# Notebook: a 63-residue minibinder against Maturase K from Rotaria sp. Silwood1

The target was a chain annotated as Maturase K from Rotaria sp. Silwood1, possibly one domain of the full protein.

Target sequence: MNDKIPFEHKLFNVISEDFPFLEFLRICNHYSPKTKEHSLTLITFPYLTLLDLQDAHDDYAELFLLKKNVHLPRLLNLSVQYKSLITITNNFTNDAMDLNSSKLKSLCVCQPFVSPENFHEYFPLL

Starting binder sequence: MPTLSLYAKDLDPEERRRKFRRLRRFIRRALEELGIPPSDWEIELAEEPVPADGRRRRRRYVV

Predicted structure:
Amino acid sequence: MNDKIPFEHKLFNVISEDFPFLEFLRICNHYSPKTKEHSLTLITFPYLTLLDLQDAHDDYAELFLLKKNVHLPRLLNLSVQYKSLITITNNFTNDAMDLNSSKLKSLCVCQPFVSPENFHEYFPLL
Amino acid sequence: MPTLSLYAKDLDPEERRRKFRRLRRFIRRALEELGIPPSDWEIELAEEPVPADGRRRRRRYVV
Repeated sequence: MNDKIPFEHKLFNVISEDFPFLEFLRICNHYSPKTKEHSLTLITFPYLTLLDLQDAHDDYAELFLLKKNVHLPRLLNLSVQYKSLITITNNFTNDAMDLNSSKLKSLCVCQPFVSPENFHEYFPLL
Repeated sequence: MPTLSLYAKDLDPEERRRKFRRLRRFIRRALEELGIPPSDWEIELAEEPVPADGRRRRRRYVV
């Protein structure tokens, strides 16, 4: 059994400690590192307002958009693939309160999609 | 190519460079353990909160 922490969680924890006023983060990485089953440490980016995951593996979207993993109280702008939203929300059936999406004022999605009927529950300010 | 771009306000320029170099060393070591050479990734310290990115087309869903 190897319990070395994948760089994804440990890396973002280091970023949160070294850059407490981080306002913008873009991840361009199609490499999917090994993911632990659960995290004991909640990472917080209190001033992050723009998160660009357009060219990132779905695992990064899952990491950052679920409140259980990362706390983003000031997130206003998100760029992401629609497929990532389907995965994280389980095709918009999960509890909207589980996501870091309640304050979003801009959502950038690269591909056309048909909004589900309950879309506003996840993105109330759009 | 894996890239990480970040912007943080309210840092002294020397402290910002020092922390950025520390972050680069941390990433380099982690990726070397996974067998990913340094030439296959990049980290970028942005000077503005919305860095230029002319490589992608985006659809905006604007309210």

The site on the target combined three surfaces. A helix offered Phe7, Lys10, Leu11, Val14, Ile15 and Asp18. A loop, Phe19 to Leu22, led into a strand running from Glu23 to Asn29. In the starting model, the binder's first strand (residues 2 to 8) lay along that target strand, sharing backbone hydrogen bonds, while its first helix crossed the target helix. Binder Lys9 and Arg22 formed salt bridges with target Glu23 and Asp18.

All structures and all shifts in binding described here were computed; none was measured at the bench.

## 1. Pro2Val

Residue 2 sat at the start of the binder's first strand, where the proline rested against target Asn29. The substitution put valine there.

The candidate was predicted to bind far better than the starting design, and it became the running best. Val2 kept the contact with Asn29. Elsewhere, binder Trp41 gained a contact with target Leu11, while binder Leu6 lost one with Phe19. A likely reason is that valine suits a strand better than proline, whose ring restricts the backbone and leaves it no amide hydrogen.

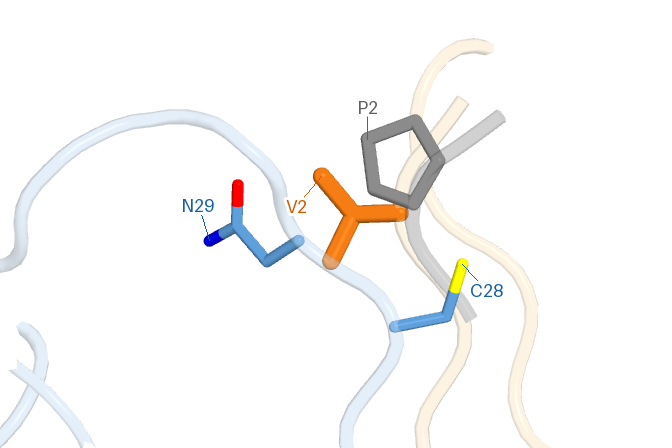
Close-up of Pro2Val beside target Cys28 and Asn29, with the old side chain in gray, the new one in orange and the target's residues in blue. Throughout, dashed lines are the polar contacts of just the one model drawn; a bond that most other predictions lack is treated as absent in the text.

## 2. Leu6Met, Phe20Leu and Phe26Trp

Three substitutions were made together. Leu6, on the first strand, touched target Ile15, Leu22 and Leu25. Phe20, on the first helix, had only a marginal contact with target Phe19. Phe26, further along that helix, lay against target Lys10, Leu11 and Val14.

In silico, this candidate outperformed the running best by a plain margin and was carried forward. Trp26 kept all three of its predecessor's contacts and added target Phe7. Met6 held Ile15 and Leu22 but not Leu25, and Leu20 had no lasting contact. The larger aromatic surface of tryptophan may have helped, though the three changes were never separated.

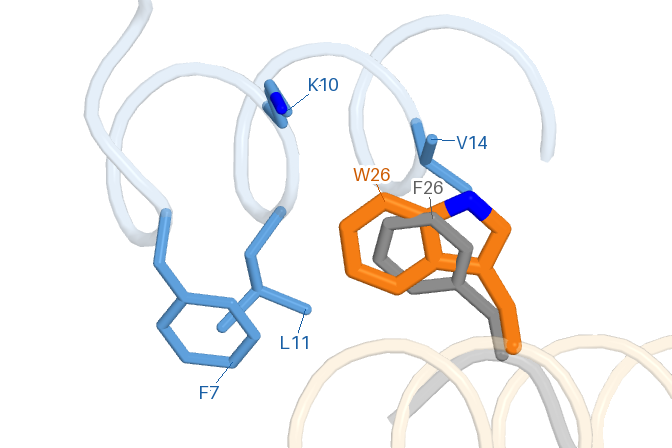
Close-up of Phe26Trp with target Phe7, Lys10, Leu11 and Val14.

## 3. Met1Pro, Thr3Ile and Asp53Arg

Met1 only grazed target Cys28. Thr3, on the first strand, shared a backbone hydrogen bond with that same cysteine. Asp53, in a loop, had no lasting contact with the target.

The combined change was computed to be favorable, again by a plain margin, and this candidate became the running best. Yet the listed contacts were the same as before: Pro1 still grazed Cys28, Ile3 kept the backbone hydrogen bond, and Arg53 touched nothing steadily. The contacts therefore do not explain the gain, and it cannot be assigned to any one of the three.

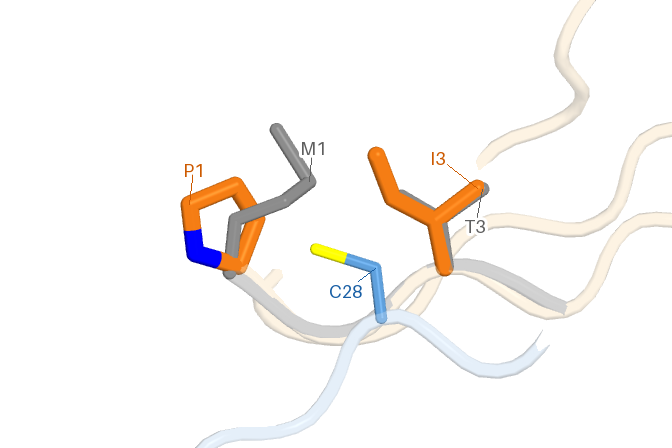
Close-up of Thr3Ile and Met1Pro beside target Cys28.

## 4. Leu4Ile, Ala46Val and Gly54His

Leu4, on the first strand, lay against target Ile27. Ala46 and Gly54, both in loops, had no steady partner on the target.

By the model, this candidate was less likely to bind than the running best, which stayed in place. The pose shifted: Ile4 now met target Phe12 instead of Ile27, Val46 reached Phe24, and His54 came only marginally near Arg26. Binder Ser5 lost Phe24, and Lys9 lost both its packing and its backbone hydrogen bond with Phe21. The disturbed strand and loop may account for the loss, but the trio does not show which substitution was responsible.

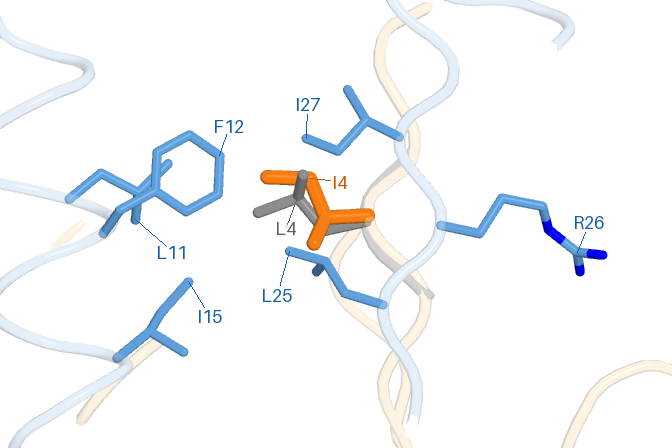
Close-up of Leu4Ile with target Leu11, Phe12, Ile15, Leu25, Arg26 and Ile27.

## 5. Glu33Ile, Leu45Glu and Ala52Asn

Glu33, on the first helix, made no steady contact. Leu45, on the binder's second strand, packed against target Phe19. Ala52, in a loop, was only marginally close to target Leu50.

The predicted effect was negative, by a plain margin, and the running best was kept. Glu45 no longer touched Phe19, and neither Ile33 nor Asn52 found a steady partner. Binder Lys9 also lost its contacts with Phe21. A charged glutamate is a poor replacement for leucine beside an aromatic ring, which may have contributed, although the other two changes cannot be excluded.

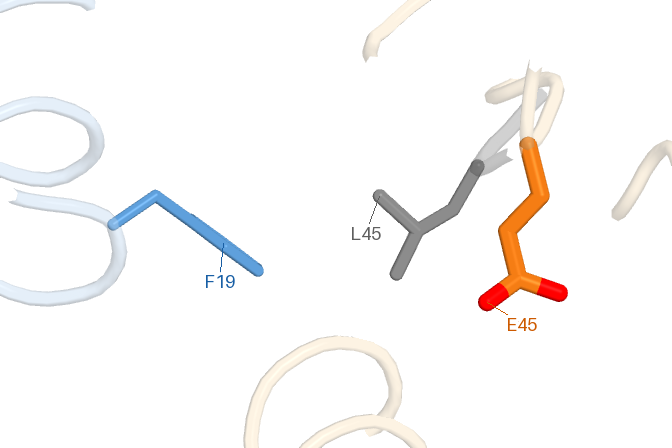
Close-up of Leu45Glu near target Phe19.

## 6. Lys9Pro

Lys9 sat in the loop just after the first strand. It packed on target Phe21 and Glu23, shared a backbone hydrogen bond with Phe21, and formed a salt bridge with Glu23.

Proline here was predicted to diminish binding, plainly though not drastically, and the running best was unchanged. Pro9 still packed on both target residues, but the hydrogen bond and the salt bridge were gone, and the pose shifted. The simplest inference is that the lysine's positive charge mattered opposite Glu23, since proline kept the packing without it.

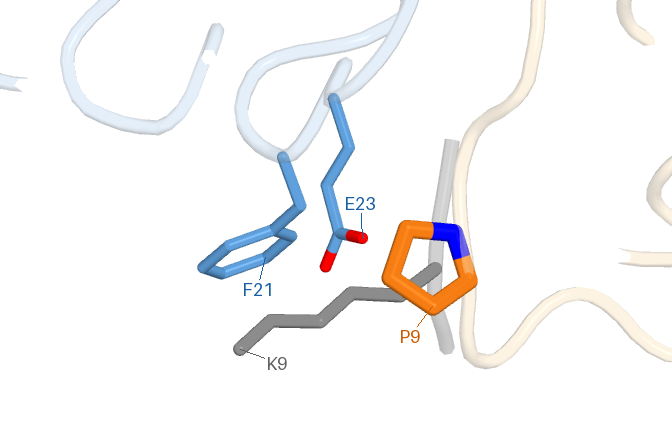
Close-up of Lys9Pro with target Phe21 and Glu23.

## 7. Val50Gly

Val50, in a loop of the binder, packed against target Phe24. Glycine removed its side chain.

The candidate underperformed the running best in silico by a large margin and was set aside. Gly50 had only a trace of contact with Phe24. The pose moved as well, costing binder Ala8 its contact with Phe19 and Lys9 its contacts with Phe21. The loss of a hydrophobic side chain beside an aromatic residue is a likely part of the cause.

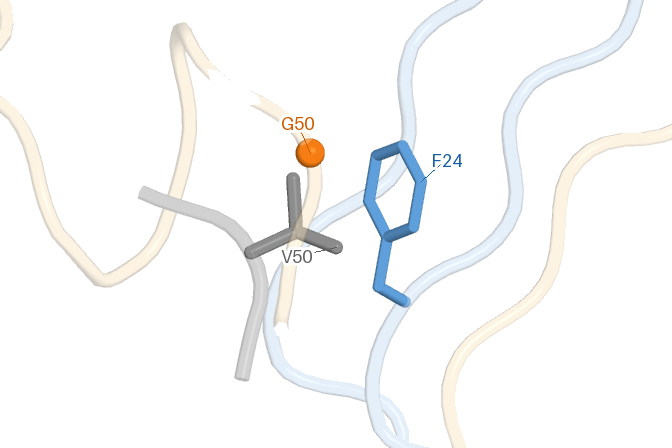
Close-up of Val50Gly beside target Phe24.

## 8. Leu34Ala

Leu34, toward the end of the first helix, packed on target Phe7. Alanine shortened the side chain while keeping it nonpolar.

This was computed to be strongly unfavorable, so the running best remained. Ala34 no longer reached the target steadily. The pose shifted, and the backbone hydrogen bond between binder Lys9 and target Phe21 disappeared. Alanine was probably too small to fill the space against Phe7.

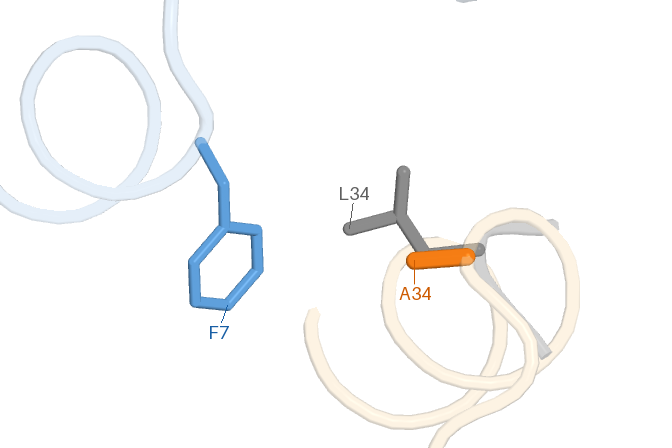
Close-up of Leu34Ala beside target Phe7.

## 9. Leu4Ile

This candidate tested the residue 4 substitution alone on the running best, where Leu4 packed on target Ile27.

The predicted effect was neutral: the model placed the two designs about level, and the running best was not replaced. Ile4 kept the contact with Ile27, and binder Arg53 gained a salt bridge with target Asp52. Leucine and isoleucine are similar in size and equally nonpolar, which fits the result. It also suggests that the earlier trio's loss did not come from Leu4Ile by itself.

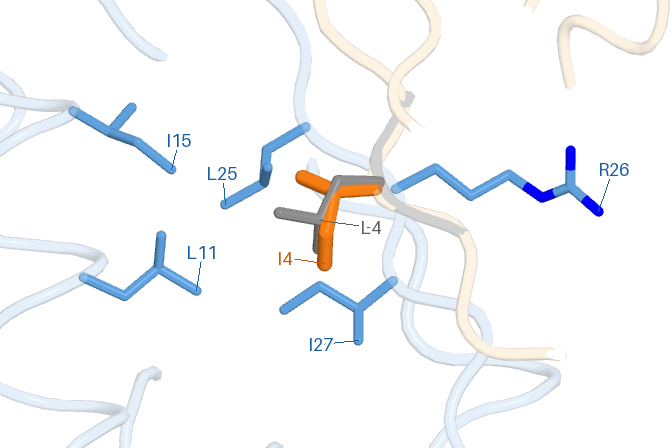
Close-up of Leu4Ile alone, with target Leu11, Ile15, Leu25, Arg26 and Ile27.

## 10. Lys19Tyr

Lys19, on the first helix, packed on target Asp18 and Phe19, and its side chain hydrogen-bonded to the backbone of Asp18. Tyrosine brought an aromatic ring in place of a positive charge.

By the model, the new candidate was much less likely to bind, and it was not carried forward. Tyr19 still packed on both target residues but lacked the hydrogen bond. The pose shifted, and binder Lys9 lost its contacts with Phe21. Losing a positive charge near acidic Asp18 is a plausible reason.

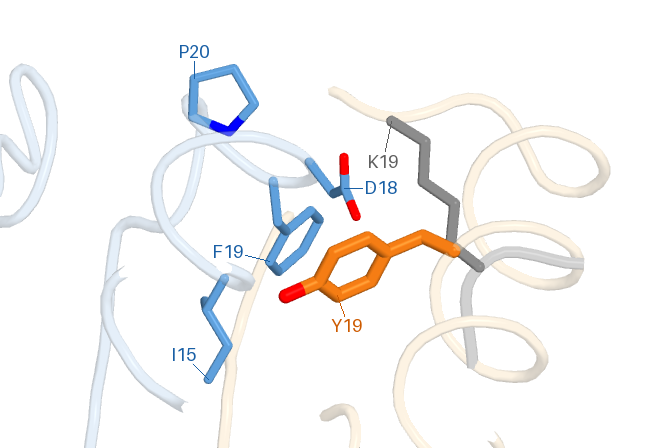
Close-up of Lys19Tyr with target Ile15, Asp18, Phe19 and Pro20.

## 11. Leu23Tyr

Leu23, on the face of the first helix turned toward the target, packed on Ile15. Tyrosine was larger and added a hydroxyl group.

The substitution was predicted to diminish binding greatly, leaving the running best in place. This happened even though Tyr23 touched more of the target: Val14, Ile15, Asp18 and Phe19, with hydrogen bonds to Asp18 and to the backbone of Val14. Meanwhile the pose shifted, and binder Lys9 and Leu45 lost contacts with Phe21 and Phe19. The bulkier side chain may have displaced its neighbors, but the contacts alone do not settle the matter.

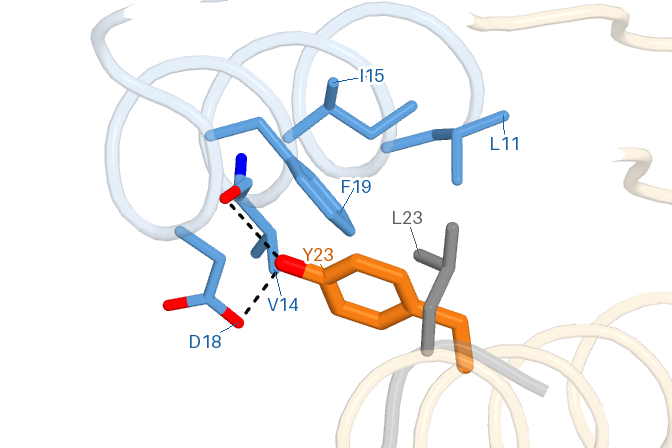
Close-up of Leu23Tyr with target Leu11, Val14, Ile15, Asp18 and Phe19.

## 12. Lys9Ile

Position 9 was revisited, again starting from the lysine that packed on target Phe21 and Glu23, bridged to Glu23 and hydrogen-bonded through its backbone to Phe21.

Isoleucine fell far short of the running best in the prediction, and the lysine stayed. Ile9 kept only its packing on Glu23. Like proline, it could not supply a positive charge opposite the glutamate, so the same inference covers both substitutions.

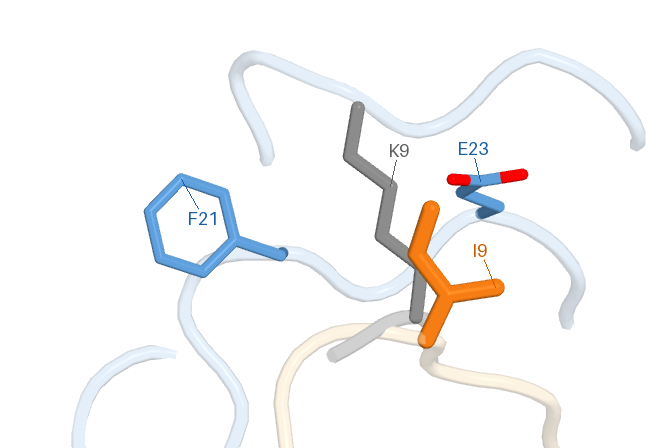
Close-up of Lys9Ile with target Phe21 and Glu23.

## 13. Ile3Phe, Ile27Met and Leu31Ser

Ile3 shared a backbone hydrogen bond with target Cys28. On the first helix, Ile27 packed on target Leu11 and Leu31 on target Phe7.

The predicted effect was strongly negative, and the running best held. Phe3 kept the hydrogen bond and added packing on Cys28, while Met27 still touched Leu11. Ser31, however, had no steady contact, and the pose shifted. Small, polar serine is a poor match for Phe7, which makes it a reasonable suspect, though not an isolated one.

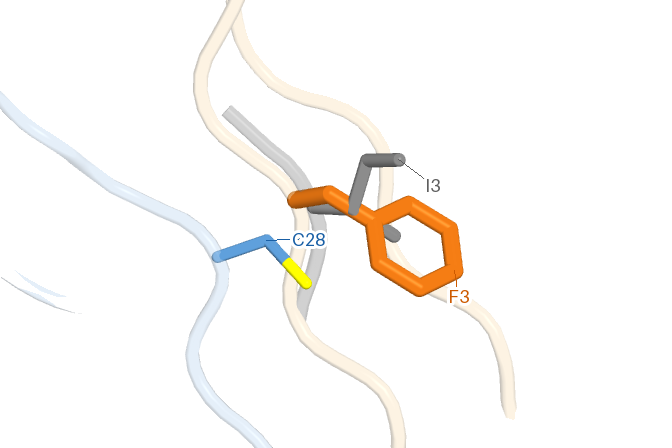
Close-up of Ile3Phe beside target Cys28.

## 14. Val2Leu, Ser5Glu and Ala8Val

All three positions lay on the first strand. Val2 packed on target Asn29. Ser5 packed on Phe24 and Arg26 and shared a backbone hydrogen bond with Arg26. Ala8 packed on Phe19 and Leu22.

Together, the substitutions were computed to be highly unfavorable and were dropped. Leu2 kept Asn29, Val8 added Phe21, and Glu5 formed a salt bridge with Arg26 but lost Phe24. The pose shifted, and binder Lys9 lost its salt bridge with Glu23. That loss may have outweighed the new one, but the responsible substitution is unknown.

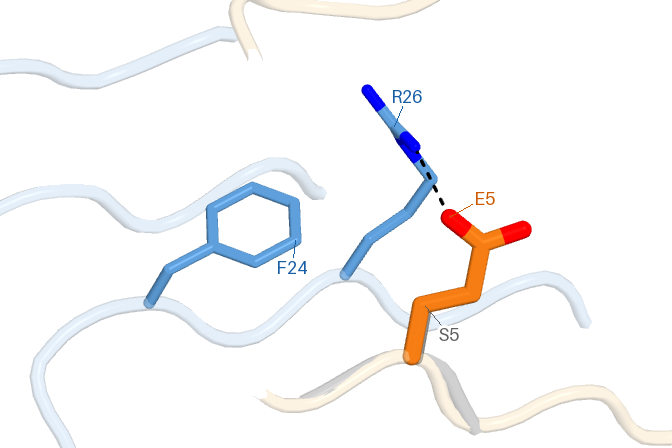
Close-up of Ser5Glu with target Phe24 and Arg26.

## 15. Glu33Arg, Leu45Gly and Val50Asp

Glu33 had no steady contact, Leu45 packed on target Phe19, and Val50 packed on target Phe24.

This candidate underperformed by a wide margin in silico, and the running best was retained. None of the three new residues touched the target steadily. The pose shifted, and binder Ala8 lost both Phe19 and Leu22. Two hydrophobic contacts with aromatic residues had gone at once, a likely contribution that cannot be divided between them.

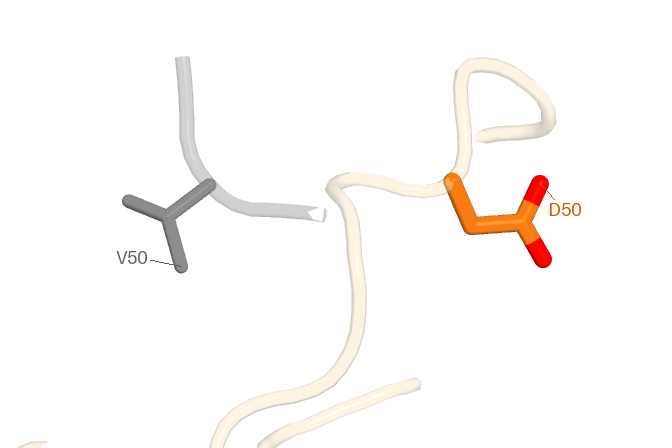
Close-up of Val50Asp, with the old binder laid onto the new pose and no target residue close enough to be drawn.

## 16. Ala8Ser, Lys19Met and Arg22Met

Ala8 packed on target Phe19 and Leu22. Lys19 packed on Asp18 and Phe19 and hydrogen-bonded to the backbone of Asp18. Arg22 formed a salt bridge with Asp18.

The combination was predicted to bind far less well than the running best, and it was not adopted. The model gave no reliable placement for the binder, so new contacts cannot be described. Removing two positive charges near Asp18 may have weakened the predicted association, but the trio leaves the serine's share open.

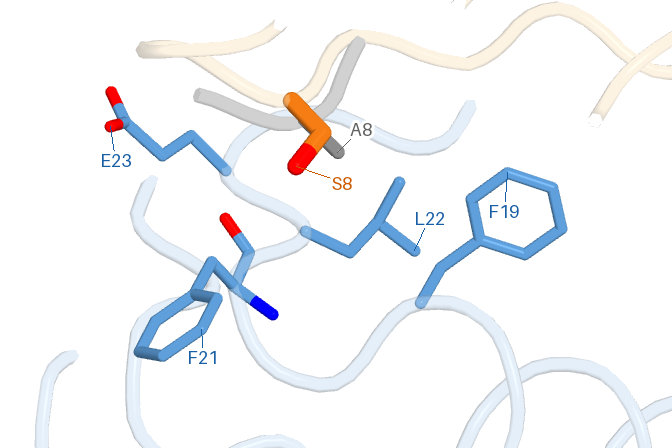
Close-up of Ala8Ser with target Phe19, Phe21, Leu22 and Glu23.

## The overall best

The best design was the candidate from entry 3, carrying Met1Pro, Pro2Val, Thr3Ile, Leu6Met, Phe20Leu, Phe26Trp and Asp53Arg. It was predicted to bind far better than the starting design.

Final binder sequence: PVILSMYAKDLDPEERRRKLRRLRRWIRRALEELGIPPSDWEIELAEEPVPARGRRRRRRYVV

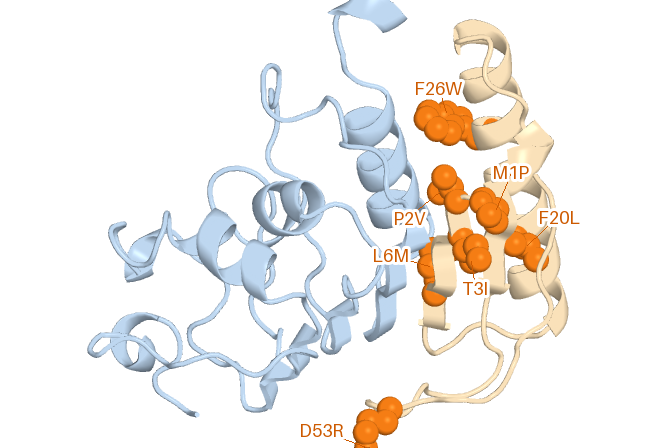
The whole final complex, with the target in pale blue, the binder in pale orange and the side chains that differ from the start as orange spheres.

## What this target wants from a binder

The predictions favored a first strand that pairs with target residues Glu23 to Cys28. Valine at position 2 was far better than proline, and position 4 accepted either leucine or isoleucine.

On the helix, they favored nonpolar side chains that fit the target's hydrophobic face. Leu34 needed its full size against Phe7, and Leu23 against Ile15 did not tolerate tyrosine. Trp26 came with a gain, and Ser31 with a loss, but only in combinations. In the loop, Val50 was favored against Phe24; glycine alone was costly, and aspartate failed in company. Leu45 against Phe19 looked worth keeping, though it was never tested alone.

Positive charge was favored at two places: Lys9 opposite Glu23, and Lys19 near Asp18. Arg22 probably belongs with them, on weaker evidence. What to avoid is trading these charges for neutral side chains, trimming the hydrophobic contacts, or counting contacts as proof of improvement: Tyr23 gained several and was still predicted to be much worse.